# Changing a nanobody against malonate decarboxylase acyl carrier protein

The target was malonate decarboxylase acyl carrier protein from *Pseudomonas fluorescens*.

Target sequence: METLSFEFPAGQPGRGRALVGCVGSGDLEVLLEPGQPGKLSIQVQTSVNGSASRWQHLFERLFDGQTPPALLIDIHDFGATPGVVRLRLEQGFEEIGHD

Starting nanobody, numbered sequentially along the chain: EVQLVESGGGLVQPGRSLTLSCAASGFTIDAYNVGWYRQAPGKQRELVALIGKRIIAYADSVKGRFTISRDNAKNSIYLQMNSLRPEDTALYYCAKEVDSTGYGYGPAEFYWGQGTQVTVSS

In silico complex, binder last:
């Protein structure tokens, strides 16, 4: 079990709070909360050791060309594939990013 | 040819600070994930900090105490280590990820420097 912290440039704080995903093999839980202006902070607890670079690439691609809202994101990963991770994060962003 | 040359290690007392440097050649450091890993005796090599295009990663154990930075003009990365503890004692390696694309799932491959020893002891 490894705990990783990521920081990414961001805009204004997001609104609201979301909890998406589920506890189960091949899935993940994602909690999103408003963060400090200018910074997106992501904490990942994962059973896959040595995965920091792969998480980093996933996040870089997810936000490519964008300035995301400032959030605190807590991820508890149960071996999710990159596609599932992207789906859950997009779901969480959609829940908090509605007008 | 990829080369990574670490410097700045040494013996320091707990609570003190130390700055590590890594001079890189053979690639542009802003195109790849680059950073620092460490290995204590009898333990596996572990992440300390990794810097990509816009994202920075830290091991939870060093978050808030260590800061990675990059100077593209000097093609160098640095690790500022504050509030050092005995458990930070390790051989610190500069690392450059082999692949800039990051495809797949699982451990990435890295080029490694020779390492610089950091010893935190009273």
């Amino acid at each position: 079990m490894e705990t990783l912290s990521f920081e990414f440039p961001a805009g204004q704080p997001g609104r609201g709070r979301a909890l998406v995903g589920c506890v189960g093999s091949g899935d993940l839980e994602v909690l999103l909360e408003p963060g400090q202006p200018g910074k997106l902070s992501i904490q990942v607890q994962t059973s896959v050791n040595g995965s920091a670079s792969r998480w980093q690439h996933l996040f870089e691609r997810l936000f490519d060309g964008q300035t995301p809202p400032a959030l605190l994101i807590d991820i508890h990963d149960f071996g999710a594939t990159p596609g599932v991770v992207r789906l859950r994060l997009e779901q969480g962003f959609e829940e908090i990013g509605h007008d | 040819e990829v080369q990574l040359v670490e410097s700045g290690g040494g013996l320091v007392q707990p609570g003190r600070s130390l700055t590590l440097s890594c001079a890189a050649s053979g690639f542009t450091i802003d195109a790849y994930n680059v950073g620092w890993y460490r290995q204590a005796p009898g333990k596996q090599r572990e992440l300390v900090a990794l810097i990509g295009k816009r994202i920075i990663a830290y091991a939870d154990s060093v978050k808030g105490r260590f800061t990675i930075s990059r100077d593209n003009a000097k093609n160098s990365i640095y690790l500022q280590m504050n509030s050092l503890r005995p458990e930070d004692t390790a051989l610190y390696y500069c690392a450059k990820e082999v692949d800039s694309t990051g495809y797949g799932y699982g451990p990435a491959e890295f080029y490694w420097g020779q390492g610089t020893q950091v010893t935190v002891s009273s």

Nothing here was measured, and every structure and outcome came from computational prediction.

## 1. Ile56Met

Ile56Met left predicted binding about the same. This CDR2 residue hydrogen-bonded to target strand residue Glu7, backbone to backbone, and methionine kept that bond, which probably explained the tolerance. The starting design remained the running best.

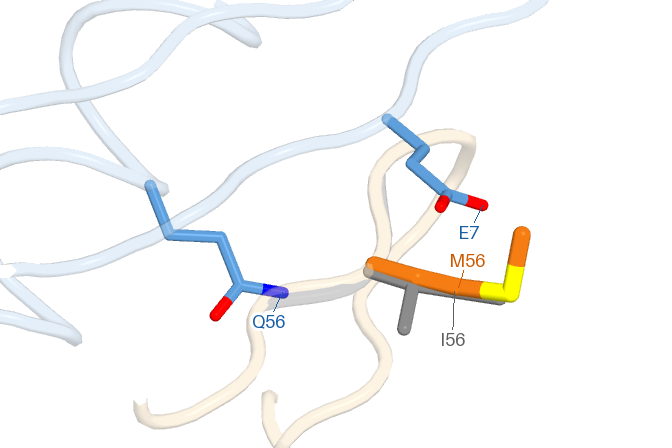
Ile56Met near target Glu7 and Gln56, with the old side chain gray, the new one orange and target residues blue. Here and below, any dashes link polar atoms that lie close in one sampled model; the text counts only contacts that most of the models share.

## 2. Thr101Tyr

With Thr101Tyr in CDR3, the modelled interaction was essentially unchanged. Threonine had made a backbone hydrogen bond to target Arg61, whereas tyrosine bonded through its backbone to target His57 and lay against it. This looked like an even trade, and the change was not kept.

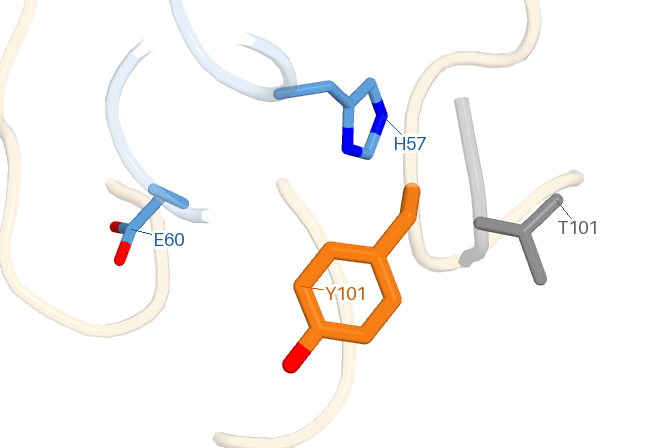
Thr101Tyr beside target His57 and Glu60.

## 3. Tyr105Gln

Tyr105Gln made no appreciable difference to predicted binding. The CDR3 tyrosine had rested against target Arg54, which glutamine only grazed. A new salt bridge from binder Glu97 to that arginine may have compensated. The running best kept its tyrosine.

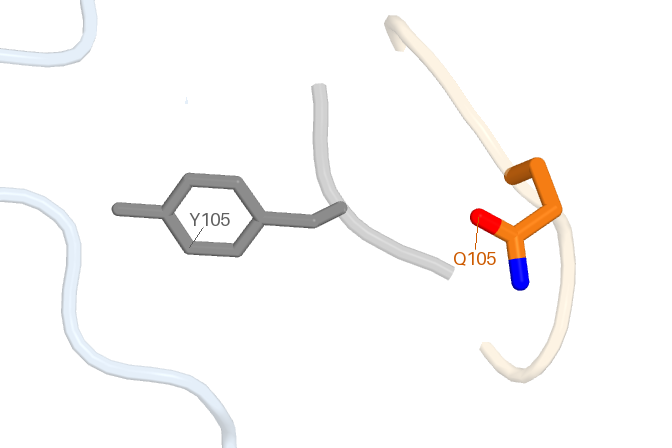
Tyr105Gln, with the old binder laid onto the new pose and no target residue close enough to draw.

## 4. Tyr58Ile

The Tyr58Ile mutant was predicted to bind about as well as the start and was set aside. Its pose differed, however: the backbone of this CDR2 residue paired with target Thr3 instead of Ser5. Even where the contact ran through the main chain, a different side chain could alter the modelled docking.

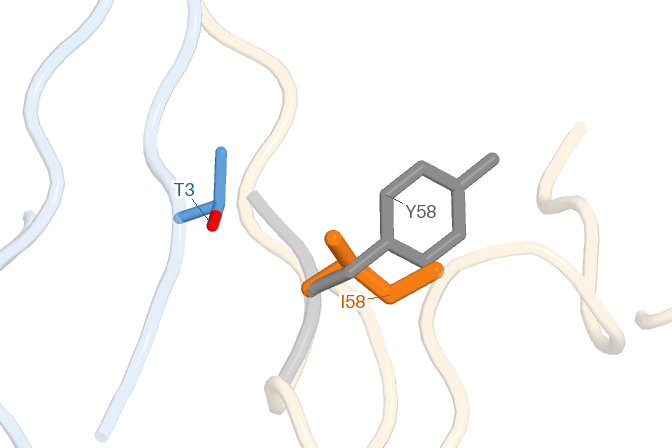
Tyr58Ile near target Thr3, with the old binder laid onto the new pose.

## 5. Asn33Leu + Ile55Asp

Asn33Leu + Ile55Asp was predicted to impair binding and was dropped. In CDR1, leucine still touched target Ser53, Gln56 and His57 but could not make asparagine's hydrogen bonds to them. In CDR2, Ile55 had nestled among target Phe6, Phe8 and Phe59. Aspartate lost Phe6 and Phe59 and brought a negative charge close to target Glu60. Both the missing polar bonds and the charge in a greasy site were plausible costs, but their effects were not separated.

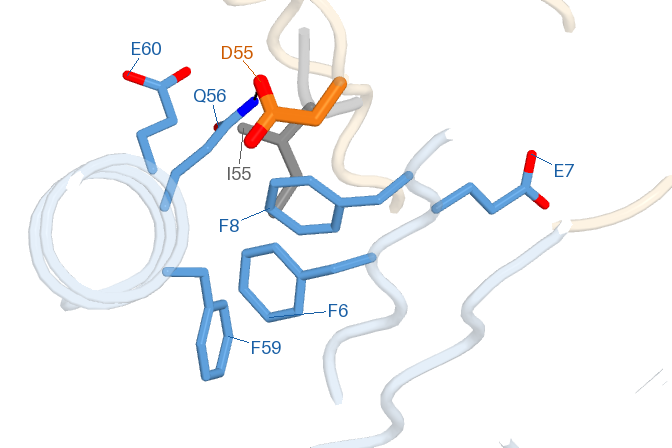
Ile55Asp among target Phe6, Phe8, Gln56, Phe59 and Glu60.

## 6. Thr101Asp + Gly104Ser

Predicted binding held steady with Thr101Asp + Gly104Ser, and the running best stood. In CDR3, Asp101 kept the backbone bond to target Arg61 and added one to His57, while Ser104 lost glycine's backbone bond to target Arg54. The gains and losses may have cancelled.

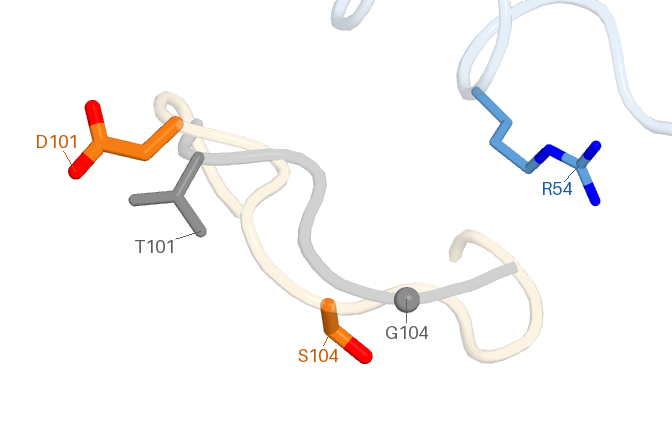
Thr101Asp + Gly104Ser near target Arg54.

## 7. Tyr105Leu

With Tyr105Leu, the modelled interaction got stronger, and this mutant became the running best. Where tyrosine had leaned only on target Arg54, leucine also reached Trp55, Leu58 and Pro82. Its compact, nonpolar side chain apparently fitted this largely hydrophobic patch better than tyrosine or glutamine had. Contacts shifted elsewhere too, including a new backbone bond from binder Gly102 to target Arg61, so the benefit need not have come from the patch alone.

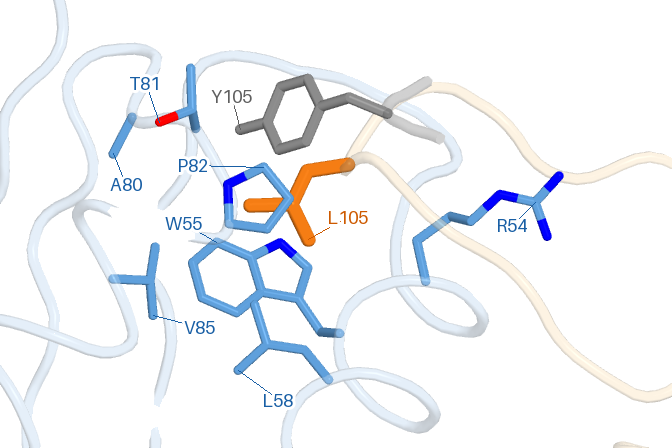
Tyr105Leu with target Arg54, Trp55, Leu58 and Pro82.

## 8. Thr101Leu + Ala108Asp

Thr101Leu + Ala108Asp, both in CDR3, weakened the modelled interaction and was not kept. Leu101 made a backbone bond to target Arg61. Asp108 preserved alanine's backbone pairing with target Gly50, adding hydrogen bonds to the target backbone at Ala52, Ser53 and Arg54 and a salt bridge to that arginine. These local gains did not explain the result. The cost may have lain in the framework, where binder Asp60 lost its bonds to target Thr3 and Gln43.

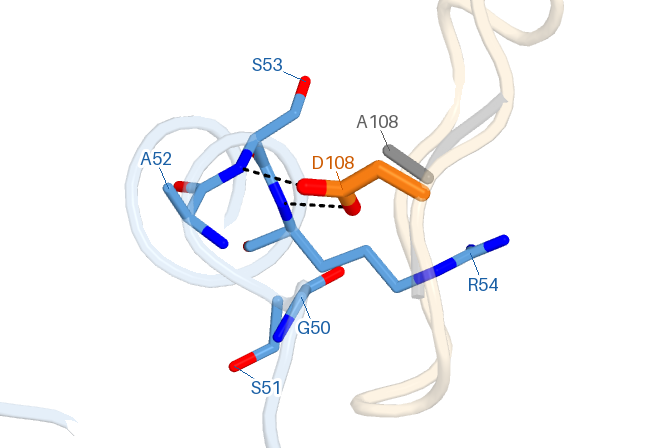
Ala108Asp beside the target stretch from Gly50 to Arg54.

## 9. Ala57Arg + Ala108Gln

Ala57Arg + Ala108Gln was predicted to impair binding severely and was discarded. Binder Ala57 had sat against target Phe6 and Gln56, and binder Ala108 had paired with target Gly50. The mutant could not be placed reliably on the target, so its contacts could not be interpreted. Crowding by either longer side chain was one possible cause.

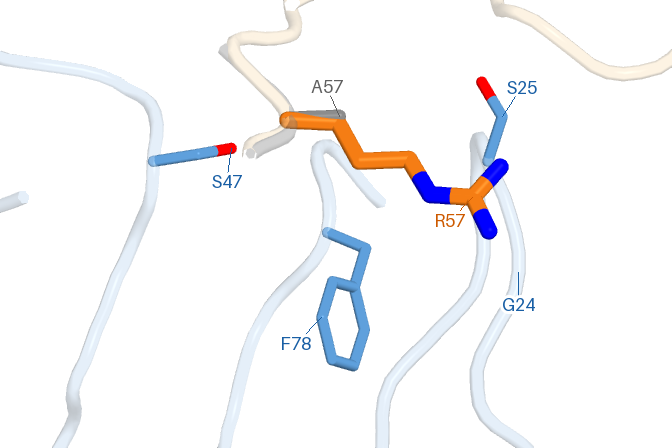
Ala57Arg with target Gly24, Ser25, Ser47 and Phe78, the old binder laid onto the new pose.

## 10. Ile55Leu + Ala108Thr

With Ile55Leu + Ala108Thr, the modelled interaction got much weaker, and neither change was retained. Leu55 stayed against target Phe6 and Phe8 but lost Phe59. Thr108 gave up the backbone pairing with target Gly50 and merely skimmed the neighbouring helix, while binder Asn33 lost its bonds to target Ser53. Leucine's different branching or threonine's extra bulk could have disturbed the fit.

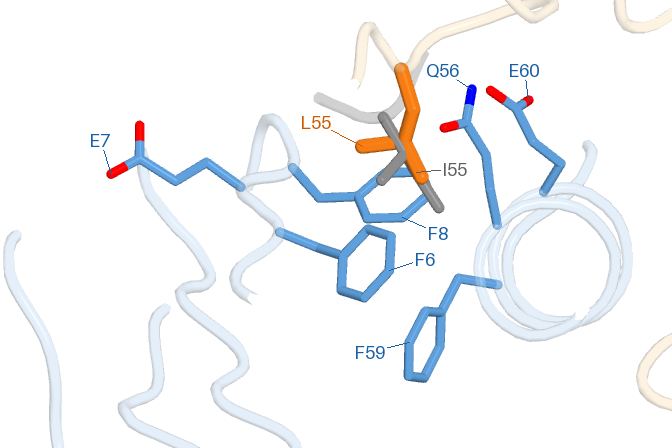
Ile55Leu among target Phe6, Phe8, Gln56, Phe59 and Glu60.

## 11. Tyr58Lys + Phe110Thr

Tyr58Lys + Phe110Thr sharply impaired predicted binding, so the running best stood. Lys58 kept the CDR2 backbone bond to target Ser5, and in CDR3 Thr110 lost only phenylalanine's glancing contact with target Ser53. Those differences hardly accounted for so large an effect. Binder Asn33 again lost its bonds to target Ser53, so perhaps one or both aromatic rings had supported the binding surface indirectly.

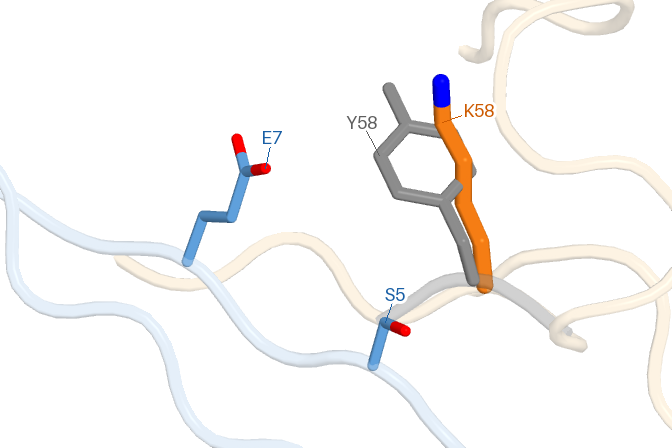
Tyr58Lys beside target Ser5 and Glu7.

## 12. Ala59Asn + Ala108Asn

For Ala59Asn + Ala108Asn, the modelled interaction got weaker, and the pair was dropped. CDR2 position 59 only brushed target Thr3 before and after. Asn108 hydrogen-bonded to target Ser53 and Arg54 but lost the backbone pairing with Gly50. This again suggested a preference for alanine at binder position 108, although every replacement had come with a second change.

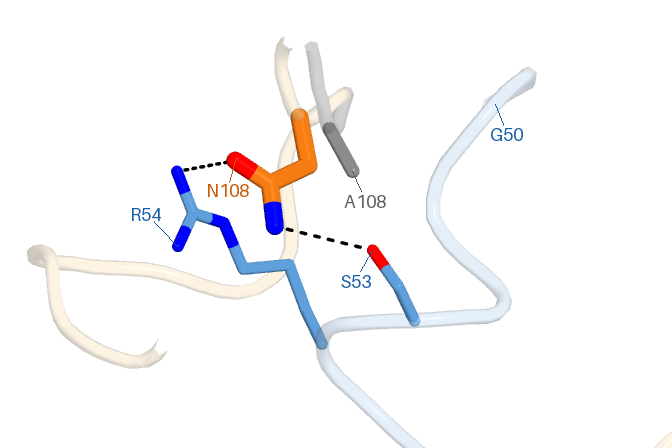
Ala108Asn with target Gly50, Ser53 and Arg54.

## 13. Ser100Ala + Gly102Thr

Ser100Ala + Gly102Thr was neutral for predicted binding and was not carried forward. In CDR3, position 100 stayed at the fringe of target His57, while Thr102 exchanged glycine's backbone bond to target Arg61 for contact with target Arg54. This part of the loop seemed able to swap partners at little cost.

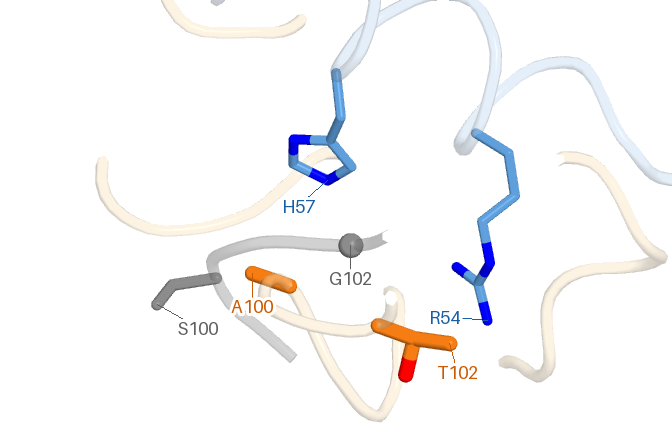
Ser100Ala + Gly102Thr near target Arg54 and His57.

## 14. Gly52Tyr + Ile56Leu

Gly52Tyr + Ile56Leu was predicted to improve binding, and both CDR2 changes entered the running best. Gly52 had scarcely reached the target helix. Tyrosine lay across target Gln56, His57 and Glu60 and hydrogen-bonded to His57, while binder Leu56 simply maintained the backbone pairing with target Glu7. A ring with a polar tip filling unused space was the likelier source of the gain, though neither change was tested alone.

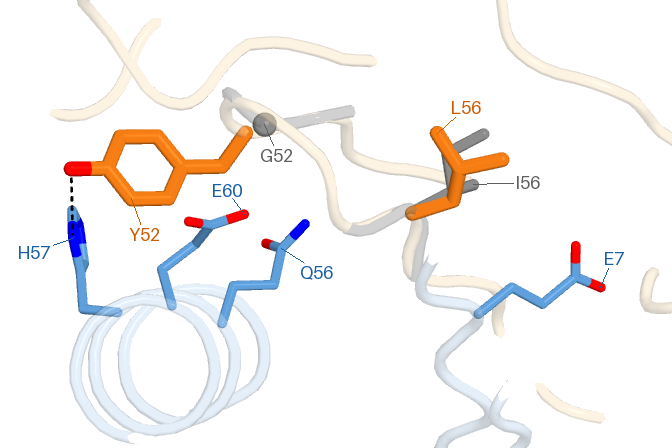
Gly52Tyr + Ile56Leu with target Glu7, Gln56, His57 and Glu60.

## 15. Leu105Asp + Phe110His

After Leu105Asp + Phe110His, the modelled interaction was about as strong as before, and the running best stayed. Asp105 surrendered leucine's contacts with target Trp55, Leu58 and Pro82, making just a backbone bond to target Arg54. His110 had no persistent partner. New hydrogen bonds from binder Asn33 to target Ser53 and from binder Thr101 to target Arg61 may have compensated. In this background, filling the hydrophobic patch appeared dispensable.

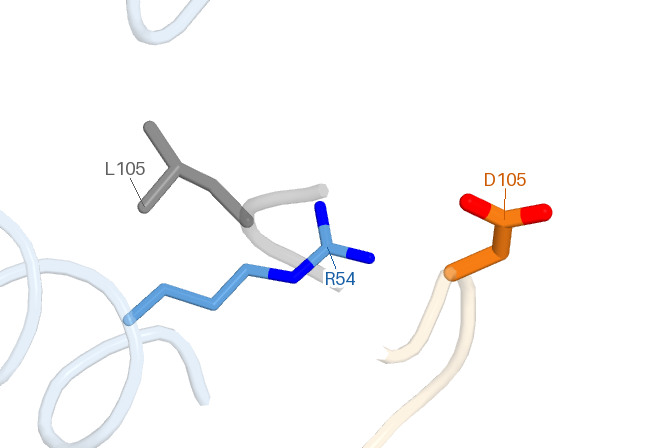
Leu105Asp near target Arg54, with the old binder laid onto the new pose.

## 16. Ile51Tyr + Leu56Tyr

Ile51Tyr + Leu56Tyr neither improved nor impaired predicted binding and was set aside. In CDR2, position 51 remained in marginal contact with target Gln56, and position 56 kept its backbone bond to target Glu7. Neither ring found a substantial new contact, which probably explained why the added bulk brought nothing.

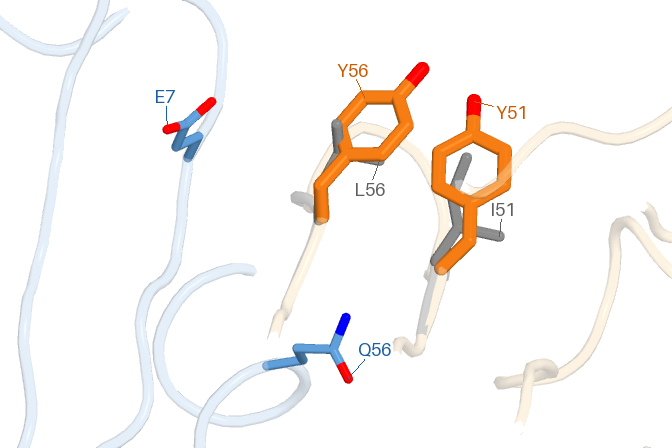
Ile51Tyr + Leu56Tyr near target Glu7 and Gln56.

## 17. Ile55Val + Thr101Asp

Ile55Val + Thr101Asp strengthened the modelled interaction and became the running best. Valine preserved isoleucine's contacts, including the one with target Phe59 that aspartate and leucine had both lost. Like isoleucine, it branches at the beta carbon, a shape that may suit this site. Asp101 lightly touched target His57, where threonine had no lasting contact, and its charge may have complemented target Arg54 and Arg61. Yet Thr101Asp had been neutral alongside Gly104Ser, and the contacts did not reveal which change helped here.

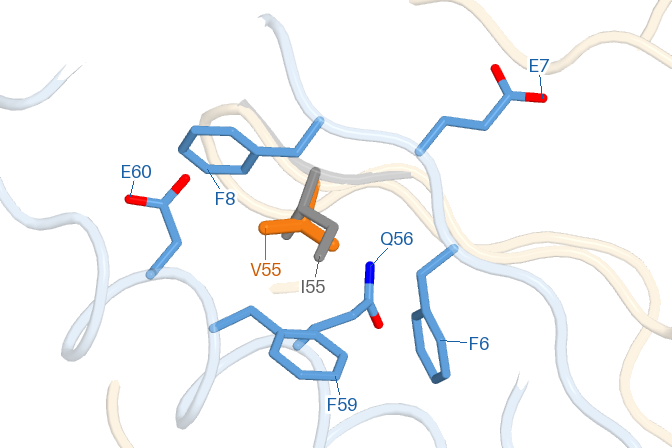
Ile55Val among target Phe6, Phe8, Gln56, Phe59 and Glu60.

## 18. Tyr103Asp + Gly104Ser

Tyr103Asp + Gly104Ser left predicted binding roughly level and was not adopted. In CDR3, Asp103 stayed against target Pro82 and replaced a backbone bond to target Arg54 with salt bridges to Arg61 and Arg86. Binder position 104 remained peripheral, and binder Gly102 lost its bond to target Arg61. The lost bonds and the cost of stripping water from charged groups may have offset the new bridges.

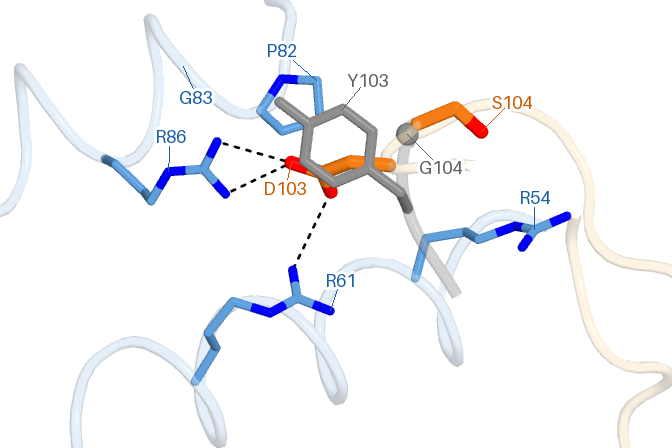
Tyr103Asp + Gly104Ser with target Arg54, Arg61, Pro82 and Arg86.

## The final design and what the predictions favored

The best design overall was mutant 17, carrying Gly52Tyr + Ile55Val + Ile56Leu + Thr101Asp + Tyr105Leu. It was predicted to bind far better than the start, with a confidently modelled interface.

Final sequence: EVQLVESGGGLVQPGRSLTLSCAASGFTIDAYNVGWYRQAPGKQRELVALIYKRVLAYADSVKGRFTISRDNAKNSIYLQMNSLRPEDTALYYCAKEVDSDGYGLGPAEFYWGQGTQVTVSS

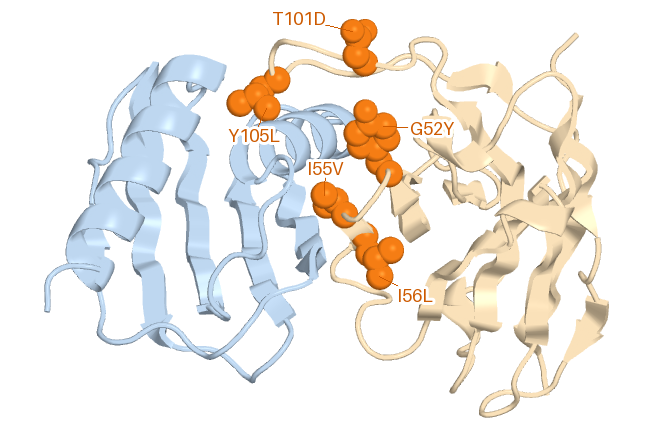
The whole final complex, with the target pale blue, the binder pale orange and side chains that differ from the start as orange spheres.

The predictions favored a binder whose CDR2 engaged both the target's N-terminal strand and the adjacent helix. The backbones of binder residues 56 and 58 paired with target Glu7 and Ser5, and position 56 accepted varied side chains. Binder position 55 did best with a beta-branched hydrophobic residue, valine or isoleucine, against target Phe6, Phe8 and Phe59. Along the helix, the favored binder offered a broad tyrosine at 52 and hydrogen-bonding groups at Asn33 and Glu97. Leucine at binder position 105 helped beside target Trp55, Leu58 and Pro82, though it was not essential, and binder positions 100 to 104 were permissive.

The warnings all came from paired changes and were therefore less certain. In the binder, the predictions argued against enlarging Ala57 or Ala108, putting aspartate or leucine at 55, making Asn33 nonpolar, or removing the rings at 58 and 110 together. Extra salt bridges were no guarantee of stronger predicted binding, and the favored designs added close, shape-matched contact while preserving the CDR2 backbone pairing.